# Minibinder design against a GatB/YqeY domain-containing protein

This site asks a binder to cover small hydrophobic side chains and aromatic rings while accommodating the acids and bases around them. Opposite charges lie close together, so a side chain that reaches a salt-bridge partner may also meet a charge of its own sign. The target is a GatB/YqeY domain-containing protein from a Candidatus Parcubacteria bacterium, and the binder is a helical miniprotein of 70 residues.

Target sequence: MNLKDRIQKDLEAALRRQDKAVVSVLRLLAAAVHNEEIAKGKQQSGLEEGGVLDVVAREAKRRKESIGAYEKGGRADLVEQERAELAILYHYLPEPLDAGALEQLVRAAITETSATSAKDLGKVMVALRPRIAGRADGGVAAELVRKLLSG

Starting binder: DPELERRKEEALRRARELAEEDTAEAYREAHRVLLRFMKETGTSILDDDAGKAYIKLFMKEERALERAAQ

Computed backbone of the complex, before any changes:
Amino acid sequence: MNLKDRIQKDLEAALRRQDKAVVSVLRLLAAAVHNEEIAKGKQQSGLEEGGVLDVVAREAKRRKESIGAYEKGGRADLVEQERAELAILYHYLPEPLDAGALEQLVRAAITETSATSAKDLGKVMVALRPRIAGRADGGVAAELVRKLLSG
Amino acid sequence: DPELERRKEEALRRARELAEEDTAEAYREAHRVLLRFMKETGTSILDDDAGKAYIKLFMKEERALERAAQ
Repeated sequence: MNLKDRIQKDLEAALRRQDKAVVSVLRLLAAAVHNEEIAKGKQQSGLEEGGVLDVVAREAKRRKESIGAYEKGGRADLVEQERAELAILYHYLPEPLDAGALEQLVRAAITETSATSAKDLGKVMVALRPRIAGRADGGVAAELVRKLLSG
Repeated sequence: DPELERRKEEALRRARELAEEDTAEAYREAHRVLLRFMKETGTSILDDDAGKAYIKLFMKEERALERAAQ
């Protein structure tokens, strides 16, 4: 069962059990997946597994940003809510790559694509993306690729 | 499935042992045990035992981090 189907199955189960917190998160997640499918012209084929992981990771990042903002604003009640949503989203993500593991994957992608300069960033990222989906921030990975290609 | 139930009970026991300390690191280790169990076995976030314990421990880690920062 792929990630998109599991999200839908869990949403249906949460509705039957009237688990309002899980329903709220998974409805927003399902809508975000659908919107990404439209944006990429994938409505009939659906996003690939890595694409769904990227959507989940993006939604988790938004929760972390909201937590930071609510903490600065002294809204402990909203921080609690956002943290619960974040925990649910993390259930759908693989374990994150540590910095060493990410660097190894980046170096492997550079070698596999024969990349030698910043002009090659795009082809390195195409090779790298499926390996890091949901496990590392794409922007962080891109900066590391750029650094290693520039020496 | 008796093997799945045995693994769940073992994961819950281990998480409780780790969470005996009231520290962010202890709670993090504890909820990661449960998260790994759920991912390896396909157990739903809605599981009344593993899912509930995971969320509770995740929240305890965050509260402990907040206390340490004060």

All structures and binding effects here are model predictions, and experiments might show something different. Each candidate is made from and compared with the template, the best design so far. Target residues are labelled as such, and all others belong to the binder.

1. Tyr54→Phe/Phe58→Val changes two aromatics in helix 3. Tyr54 rests on target Ala87 and hydrogen-bonds to its backbone, while Phe58 lies against target Leu86, Ala87 and Tyr90. Predicted affinity rises sharply, and this candidate becomes the template. Phe54 now meets target Tyr90 and His91, Val58 covers target Ala87 and Tyr90, and Ile55 gains contact with target Ala87, although Thr43 loses a backbone hydrogen bond to target His91. The smaller valine and the missing hydroxyl may let the helix seat better, but neither mutation can be credited alone.

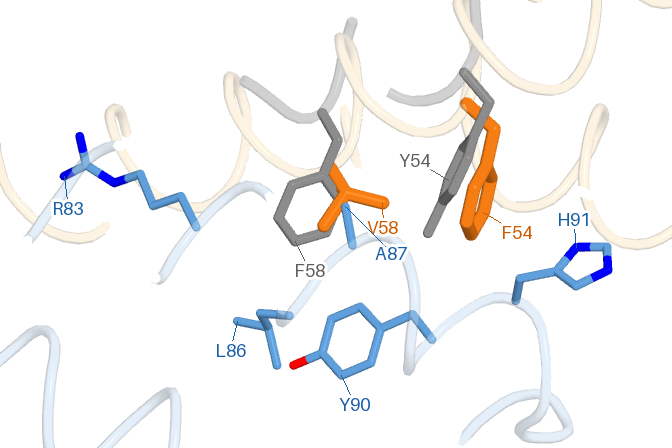
Tyr54→Phe/Phe58→Val near target Ala87, Tyr90 and His91, with old side chains in gray, new ones in orange and target residues in blue. Only one of the repeated predictions is pictured each time, with dashes for its possible hydrogen bonds; the description keeps to bonds found in a majority of the models.

2. Leu35→Tyr/Ser44→Glu/Ile45→Asn/Glu66→Tyr spans helix 2, the following loop and helix 3. Leu35 and Ile45 contact target His91, Ser44 grazes target Asp10 and His91, and Glu66 pairs with target Arg83 beside target Glu71. The candidate ranks far lower. Tyr35 shifts to target Leu93, Pro94 and Glu95, Glu44 pairs with target Arg6, Asn45 hydrogen-bonds to target Arg17, and Tyr66 touches target Glu71. Meanwhile Leu46 loses its hold on target Ala13, Ala14 and Arg17, suggesting that the new contacts come at the cost of a displaced loop.

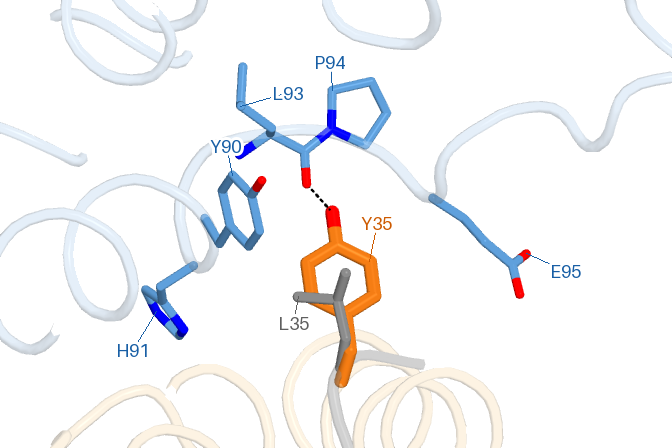
Leu35→Tyr beside target His91, Leu93, Pro94 and Glu95.

3. His31→Tyr alters a helix 2 residue that has no persistent contact with the target. The mutation is predicted to be strongly deleterious. The binder can no longer be placed reliably, and the contacts do not explain why.

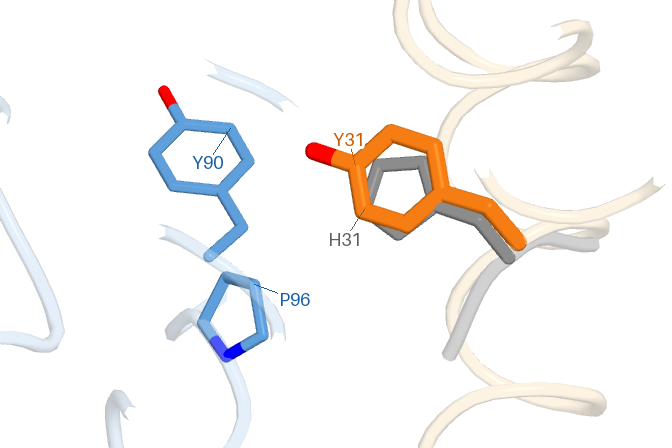
His31→Tyr with target Tyr90 and Pro96.

4. Glu66→Ala removes the helix 3 carboxylate that forms a salt bridge with target Arg83 and also sits against target Glu71. The modelled interaction gets stronger, and the mutation is carried forward. Ala66 only brushes those two residues, while Arg32 gains a salt bridge to target Glu95. Relieving the repulsion between two glutamates plausibly outweighs the lost ion pair.

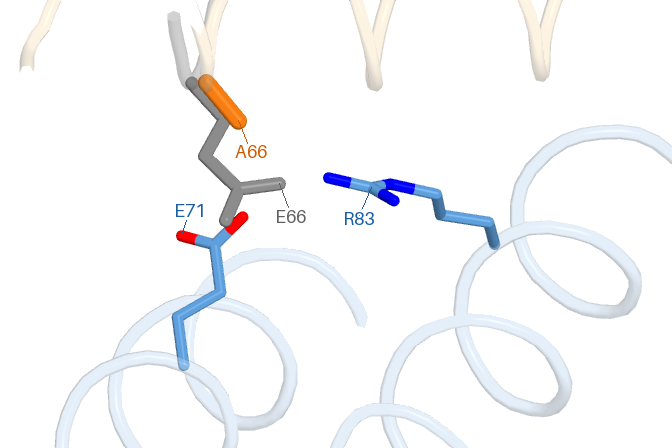
Glu66→Ala near target Glu71 and Arg83.

5. Leu46→Phe/Glu62→Arg changes the loop and helix 3. Leu46 nestles among target Ala13, Ala14, Asp19 and Val22, with a backbone hydrogen bond to target Arg17, and Glu62 lies along target Arg83. The pair is predicted to weaken binding greatly, and no dependable arrangement emerges. Phenylalanine may be too bulky for the leucine's niche, or the new arginine may repel target Arg83.

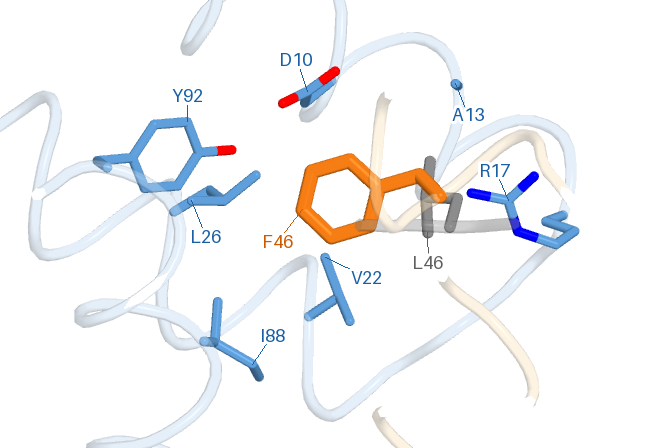
Leu46→Phe among target Asp10, Ala13, Arg17 and Val22.

6. Arg36→Phe replaces a helix 2 arginine that forms a salt bridge with target Glu95. Predicted affinity falls steeply, leaving the binder's position uncertain. A phenyl ring cannot complement a carboxylate's charge, so this single mutation suggests that the salt bridge matters.

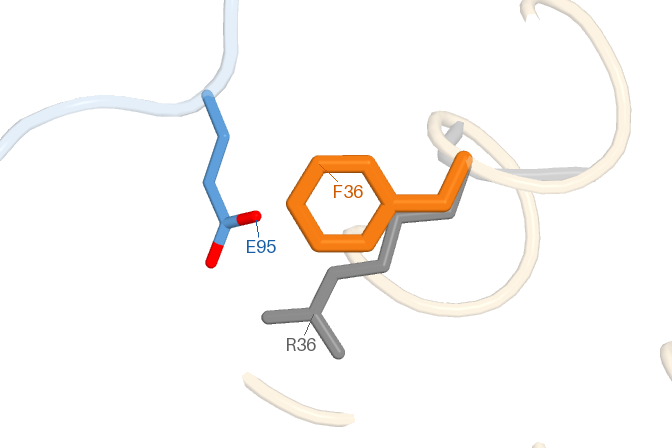
Arg36→Phe overlaid on the template's pose, beside target Glu95.

7. Thr43→Asn/Asp47→Ala/Ile55→Phe/Glu62→Asp combines loop and helix 3 changes. Thr43 and Asp47 lightly touch target His91 and Arg17, respectively, while Ile55 sits on target Ala87 and Ile88, and Glu62 meets target Arg83. This candidate ranks far lower and has no well-defined binding mode. Crowding by the ring at position 55 is one possible cause among the four changes.

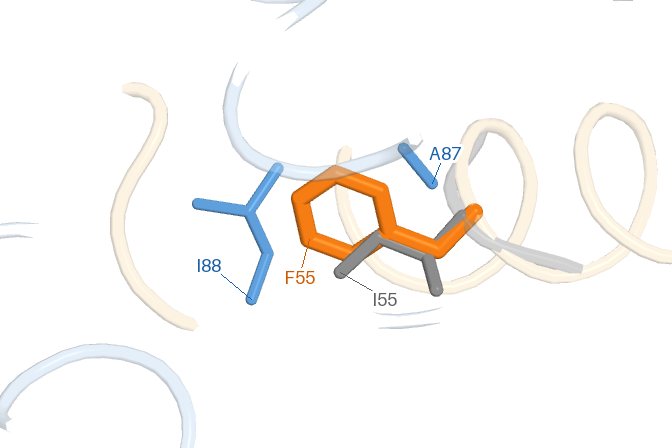
Ile55→Phe overlaid on the template's pose, with target Ala87 and Ile88.

8. Leu46→Val shortens the loop side chain lodged among target Ala13, Ala14, Asp19 and Val22. The change is predicted to be roughly neutral, and the template keeps leucine. Val46 contacts target Ala14, Arg17 and Val22 and preserves the backbone hydrogen bond to target Arg17. Elsewhere, Arg32 loses its salt bridge to target Glu95, and Lys39 its hydrogen bond to the backbone of target Leu93. A smaller aliphatic group seems sufficient to anchor the loop.

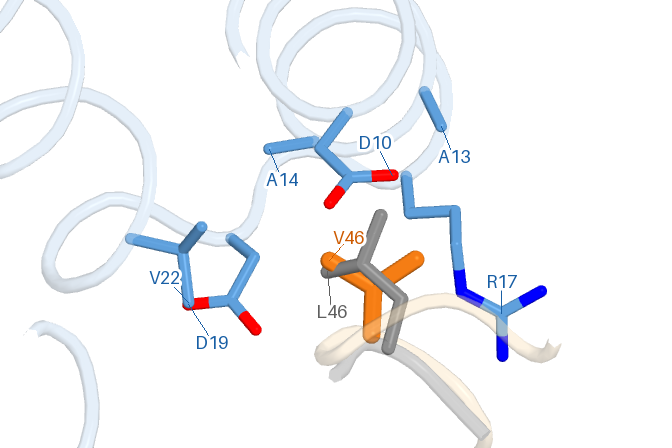
Leu46→Val among target Ala13, Ala14, Arg17, Asp19 and Val22.

9. Ile55→Asn/Met59→Leu alters successive turns of helix 3, where Ile55 covers target Ala87 and Ile88, and Met59 covers target Arg83 and Ala84. The modelled interaction gets much weaker, with no trustworthy geometry. An amide may be costly to bury against nonpolar side chains, and branched leucine may fit less easily than flexible methionine.

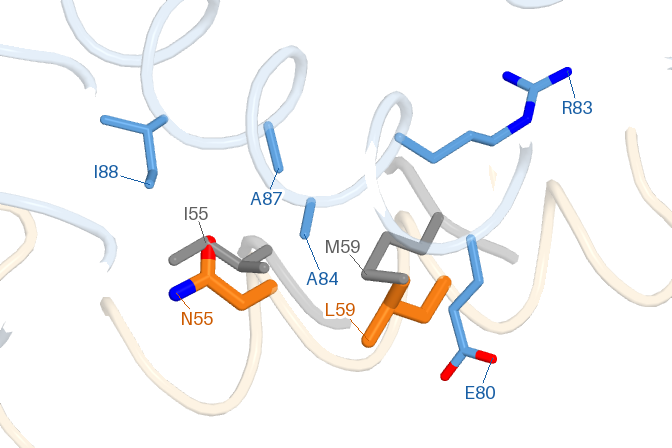
Ile55→Asn/Met59→Leu facing target Arg83, Ala84, Ala87 and Ile88.

10. Leu35→Met/Ile45→Val exchanges two hydrophobic residues that both lean on target His91. Together the mutations are predicted to be strongly deleterious, and the complex is poorly defined. Since both preserve nonpolar character, the fit around this histidine may depend on precise shape.

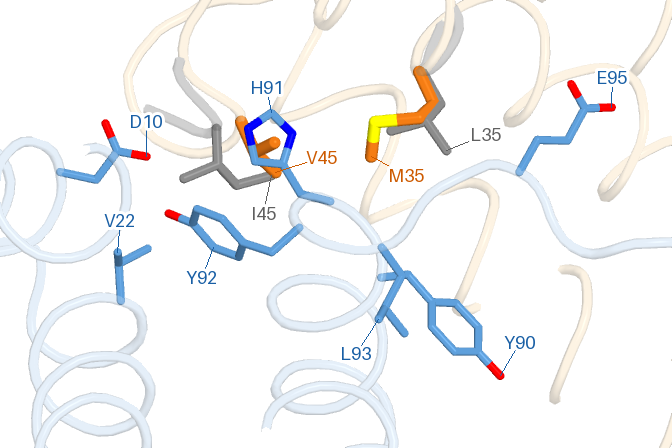
Leu35→Met/Ile45→Val overlaid on the template's pose, near target Val22, His91 and Tyr92.

11. Ser44→Asn/Leu46→Asp changes the loop, where Ser44 skims target Asp10 and His91, and Leu46 fills the niche by target Ala13, Ala14, Asp19 and Val22. Predicted affinity falls a long way, and the binder finds no reliable placement. Aspartate is the likelier cause, as it would bring a charge into mostly nonpolar surroundings next to target Asp19.

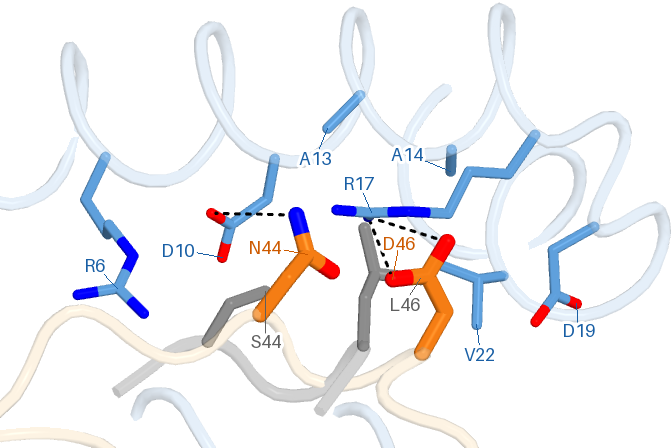
Ser44→Asn/Leu46→Asp near target Asp10, Ala14, Asp19 and Val22.

12. Arg36→Lys/Glu62→Gly replaces a salt-bridge partner of target Glu95 and a side chain lying against target Arg83. The candidate ranks lower. Lys36 makes no lasting target contact, and Gly62 has only a backbone hydrogen bond to target Arg83, which Arg63 stops touching. Lysine may lack arginine's reach, while glycine removes packing and could loosen helix 3.

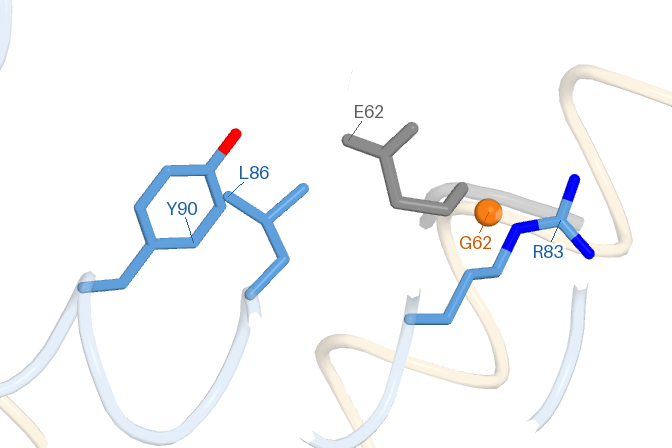
Glu62→Gly with target Arg83, Leu86 and Tyr90.

13. Leu35→Ile/Met59→Ala changes the leucine against target His91 and the methionine across target Arg83 and Ala84. This combination is predicted to weaken binding severely, and its contacts cannot be assigned with confidence. Alanine probably leaves a gap, and isoleucine's branch near the backbone may suit position 35 poorly.

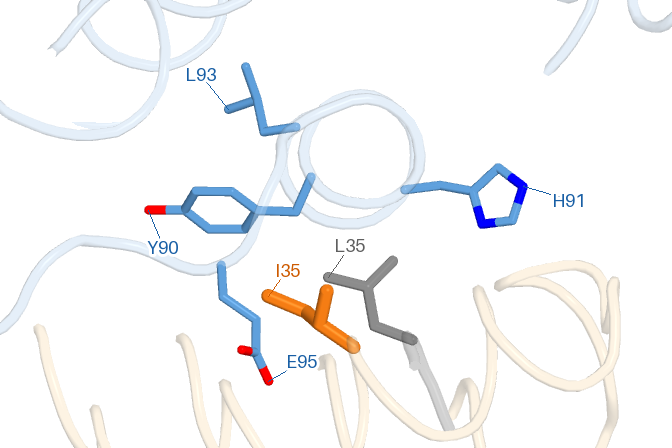
Leu35→Ile beside target Tyr90, His91 and Leu93.

14. Arg32→Met/Ser44→Gln/Leu46→Asp/Ala66→Met ranges across the interface. Arg32 pairs with target Glu95, Leu46 occupies its niche by target Ala14 and Val22, and Ser44 and Ala66 make only glancing contacts. The modelled interaction gets far weaker, without a clear docking position. Both candidates carrying Asp46 thus fare badly, consistent with a need for a nonpolar residue there, though neither isolates it.

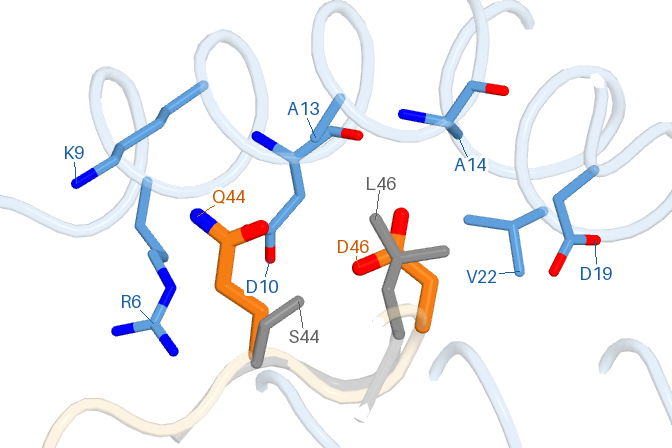
Ser44→Gln/Leu46→Asp overlaid on the template's pose, near target Asp10, Ala13, Asp19 and Val22.

15. Glu21→Arg/Arg32→Tyr/Leu35→Asn/Asp48→Pro alters two loop positions and two in helix 2. Glu21 has no stable target contact, Leu35 touches target His91, and Arg32 and Asp48 form salt bridges with target Glu95 and Arg17, respectively. The set is predicted to be beneficial, and all four mutations enter the template. Tyr32 lies against target Glu95 and Pro96, while Asn35 stays against target His91 and hydrogen-bonds to both its backbone and side chain. Arg21 and Pro48 make no steady contact, but Leu46 gains packing against target Arg17. The new hydrogen bonds and ring contacts may more than repay the two lost salt bridges, though the individual contributions are unknown.

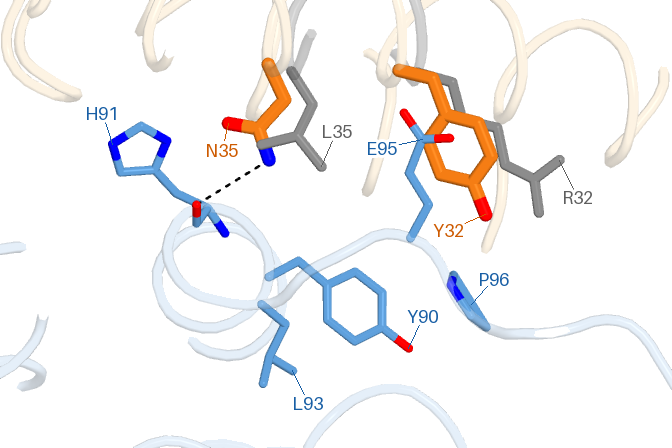
Arg32→Tyr/Leu35→Asn facing target His91, Glu95 and Pro96.

16. Tyr32→Arg/Glu62→Lys/Arg63→Ala/Ala66→Val changes helix 2 and the end of helix 3. Tyr32 covers target Glu95 and Pro96, Glu62 meets target Arg83 and Leu86, Arg63 pairs with target Glu80 beside target Arg83, and Ala66 grazes target Glu71 and Arg83. Predicted affinity falls. Arg32 touches only target Glu95, Lys62 contacts target Arg83 and hydrogen-bonds to target Tyr90, and Ala63 and Val66 scarcely reach the surface. The lost contacts with target Pro96 and Glu80 may outweigh the new hydrogen bond.

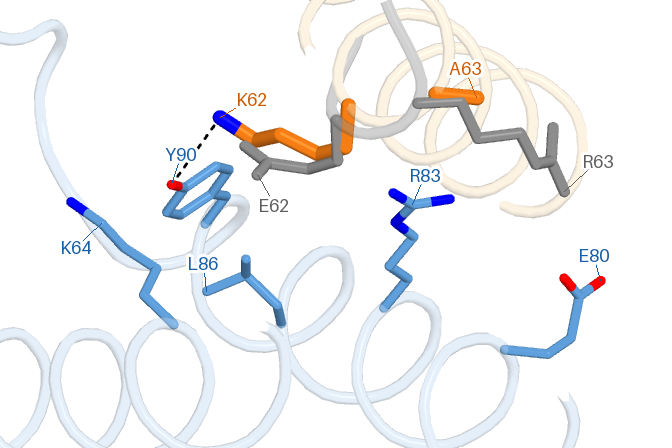
Glu62→Lys/Arg63→Ala near target Glu80, Arg83 and Tyr90.

17. Tyr32→Arg/Asn35→Leu/Ile55→Phe/Glu62→Val restores two starting residues and changes two in helix 3. Tyr32 meets target Glu95 and Pro96, Asn35 bonds to target His91, Ile55 covers target Ala87 and Ile88, and Glu62 touches target Arg83 and Leu86. The candidate ranks far lower, with no convincing bound arrangement. An earlier template accommodates Arg32 and Leu35, so suspicion falls more on Phe55 or Val62.

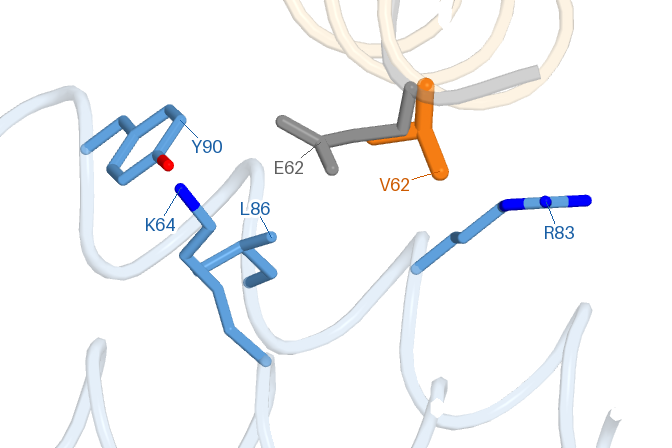
Glu62→Val overlaid on the template's pose, with target Arg83, Leu86 and Tyr90.

18. Phe54→His replaces the helix 3 ring that rests against target Tyr90 and His91. The mutation is predicted to weaken binding and is not kept. His54 retains both contacts and adds a hydrogen bond to the backbone of target Ala87, like the starting Tyr54. That bond may not repay the cost of stripping water from a polar ring.

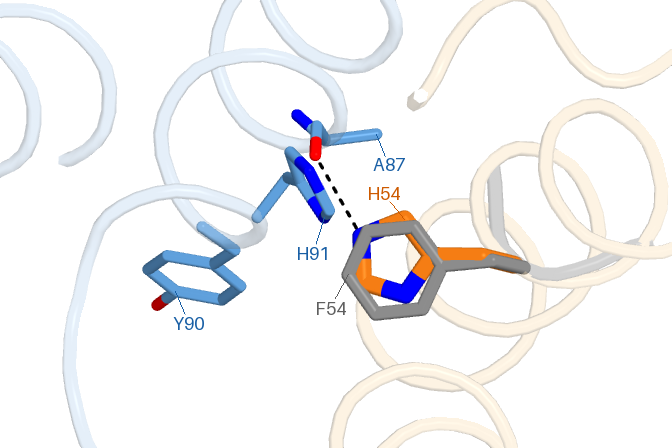
Phe54→His beside target Ala87, Tyr90 and His91.

Candidate 15 is the best design overall, ranking far higher than the start with a confidently predicted interface. It carries Glu21→Arg/Arg32→Tyr/Leu35→Asn/Asp48→Pro/Tyr54→Phe/Phe58→Val/Glu66→Ala.

Final binder: DPELERRKEEALRRARELAERDTAEAYREAHYVLNRFMKETGTSILDPDAGKAFIKLVMKEERALARAAQ

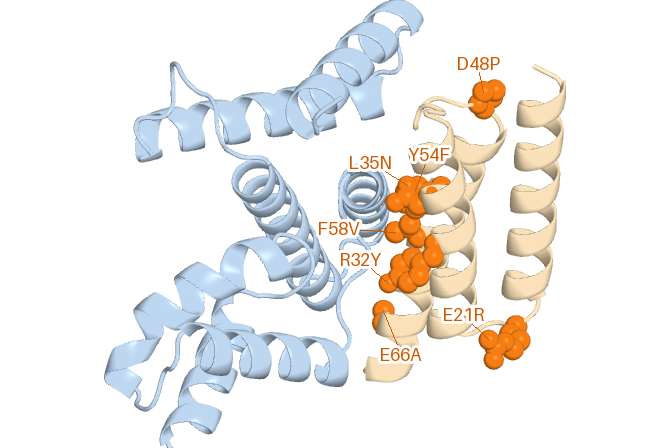
The whole final complex, with the target in pale blue, the binder in pale orange and side chains that differ from the start as orange spheres.

## What the predictions favor

The predictions favor surrounding target His91 with nonpolar Met38, Ile45 and Phe54, together with hydrogen-bonding Asn35 and Lys39. Along the same target helix, they favor aliphatic side chains of moderate size: Ile55 and Val58 over target Ala87, and Met59 over target Ala84. Leucine or valine at position 46 anchors the loop near target Ala14 and Val22.

At the edges, the favored pattern has Arg36 paired with target Glu95, Tyr32 against target Pro96, Glu62 beside target Arg83, Arg63 paired with target Glu80, and a small neutral residue at position 66. Support for Tyr32, Asn35 and Val58 comes only from combined mutations.

Single mutations argue against tyrosine at 31, phenylalanine at 36, histidine at 54 and glutamate at 66. Combined mutations suggest, less firmly, avoiding an acid or aromatic at 46, a polar or aromatic residue at 55, and replacements for Ile45, Met59 or Glu62.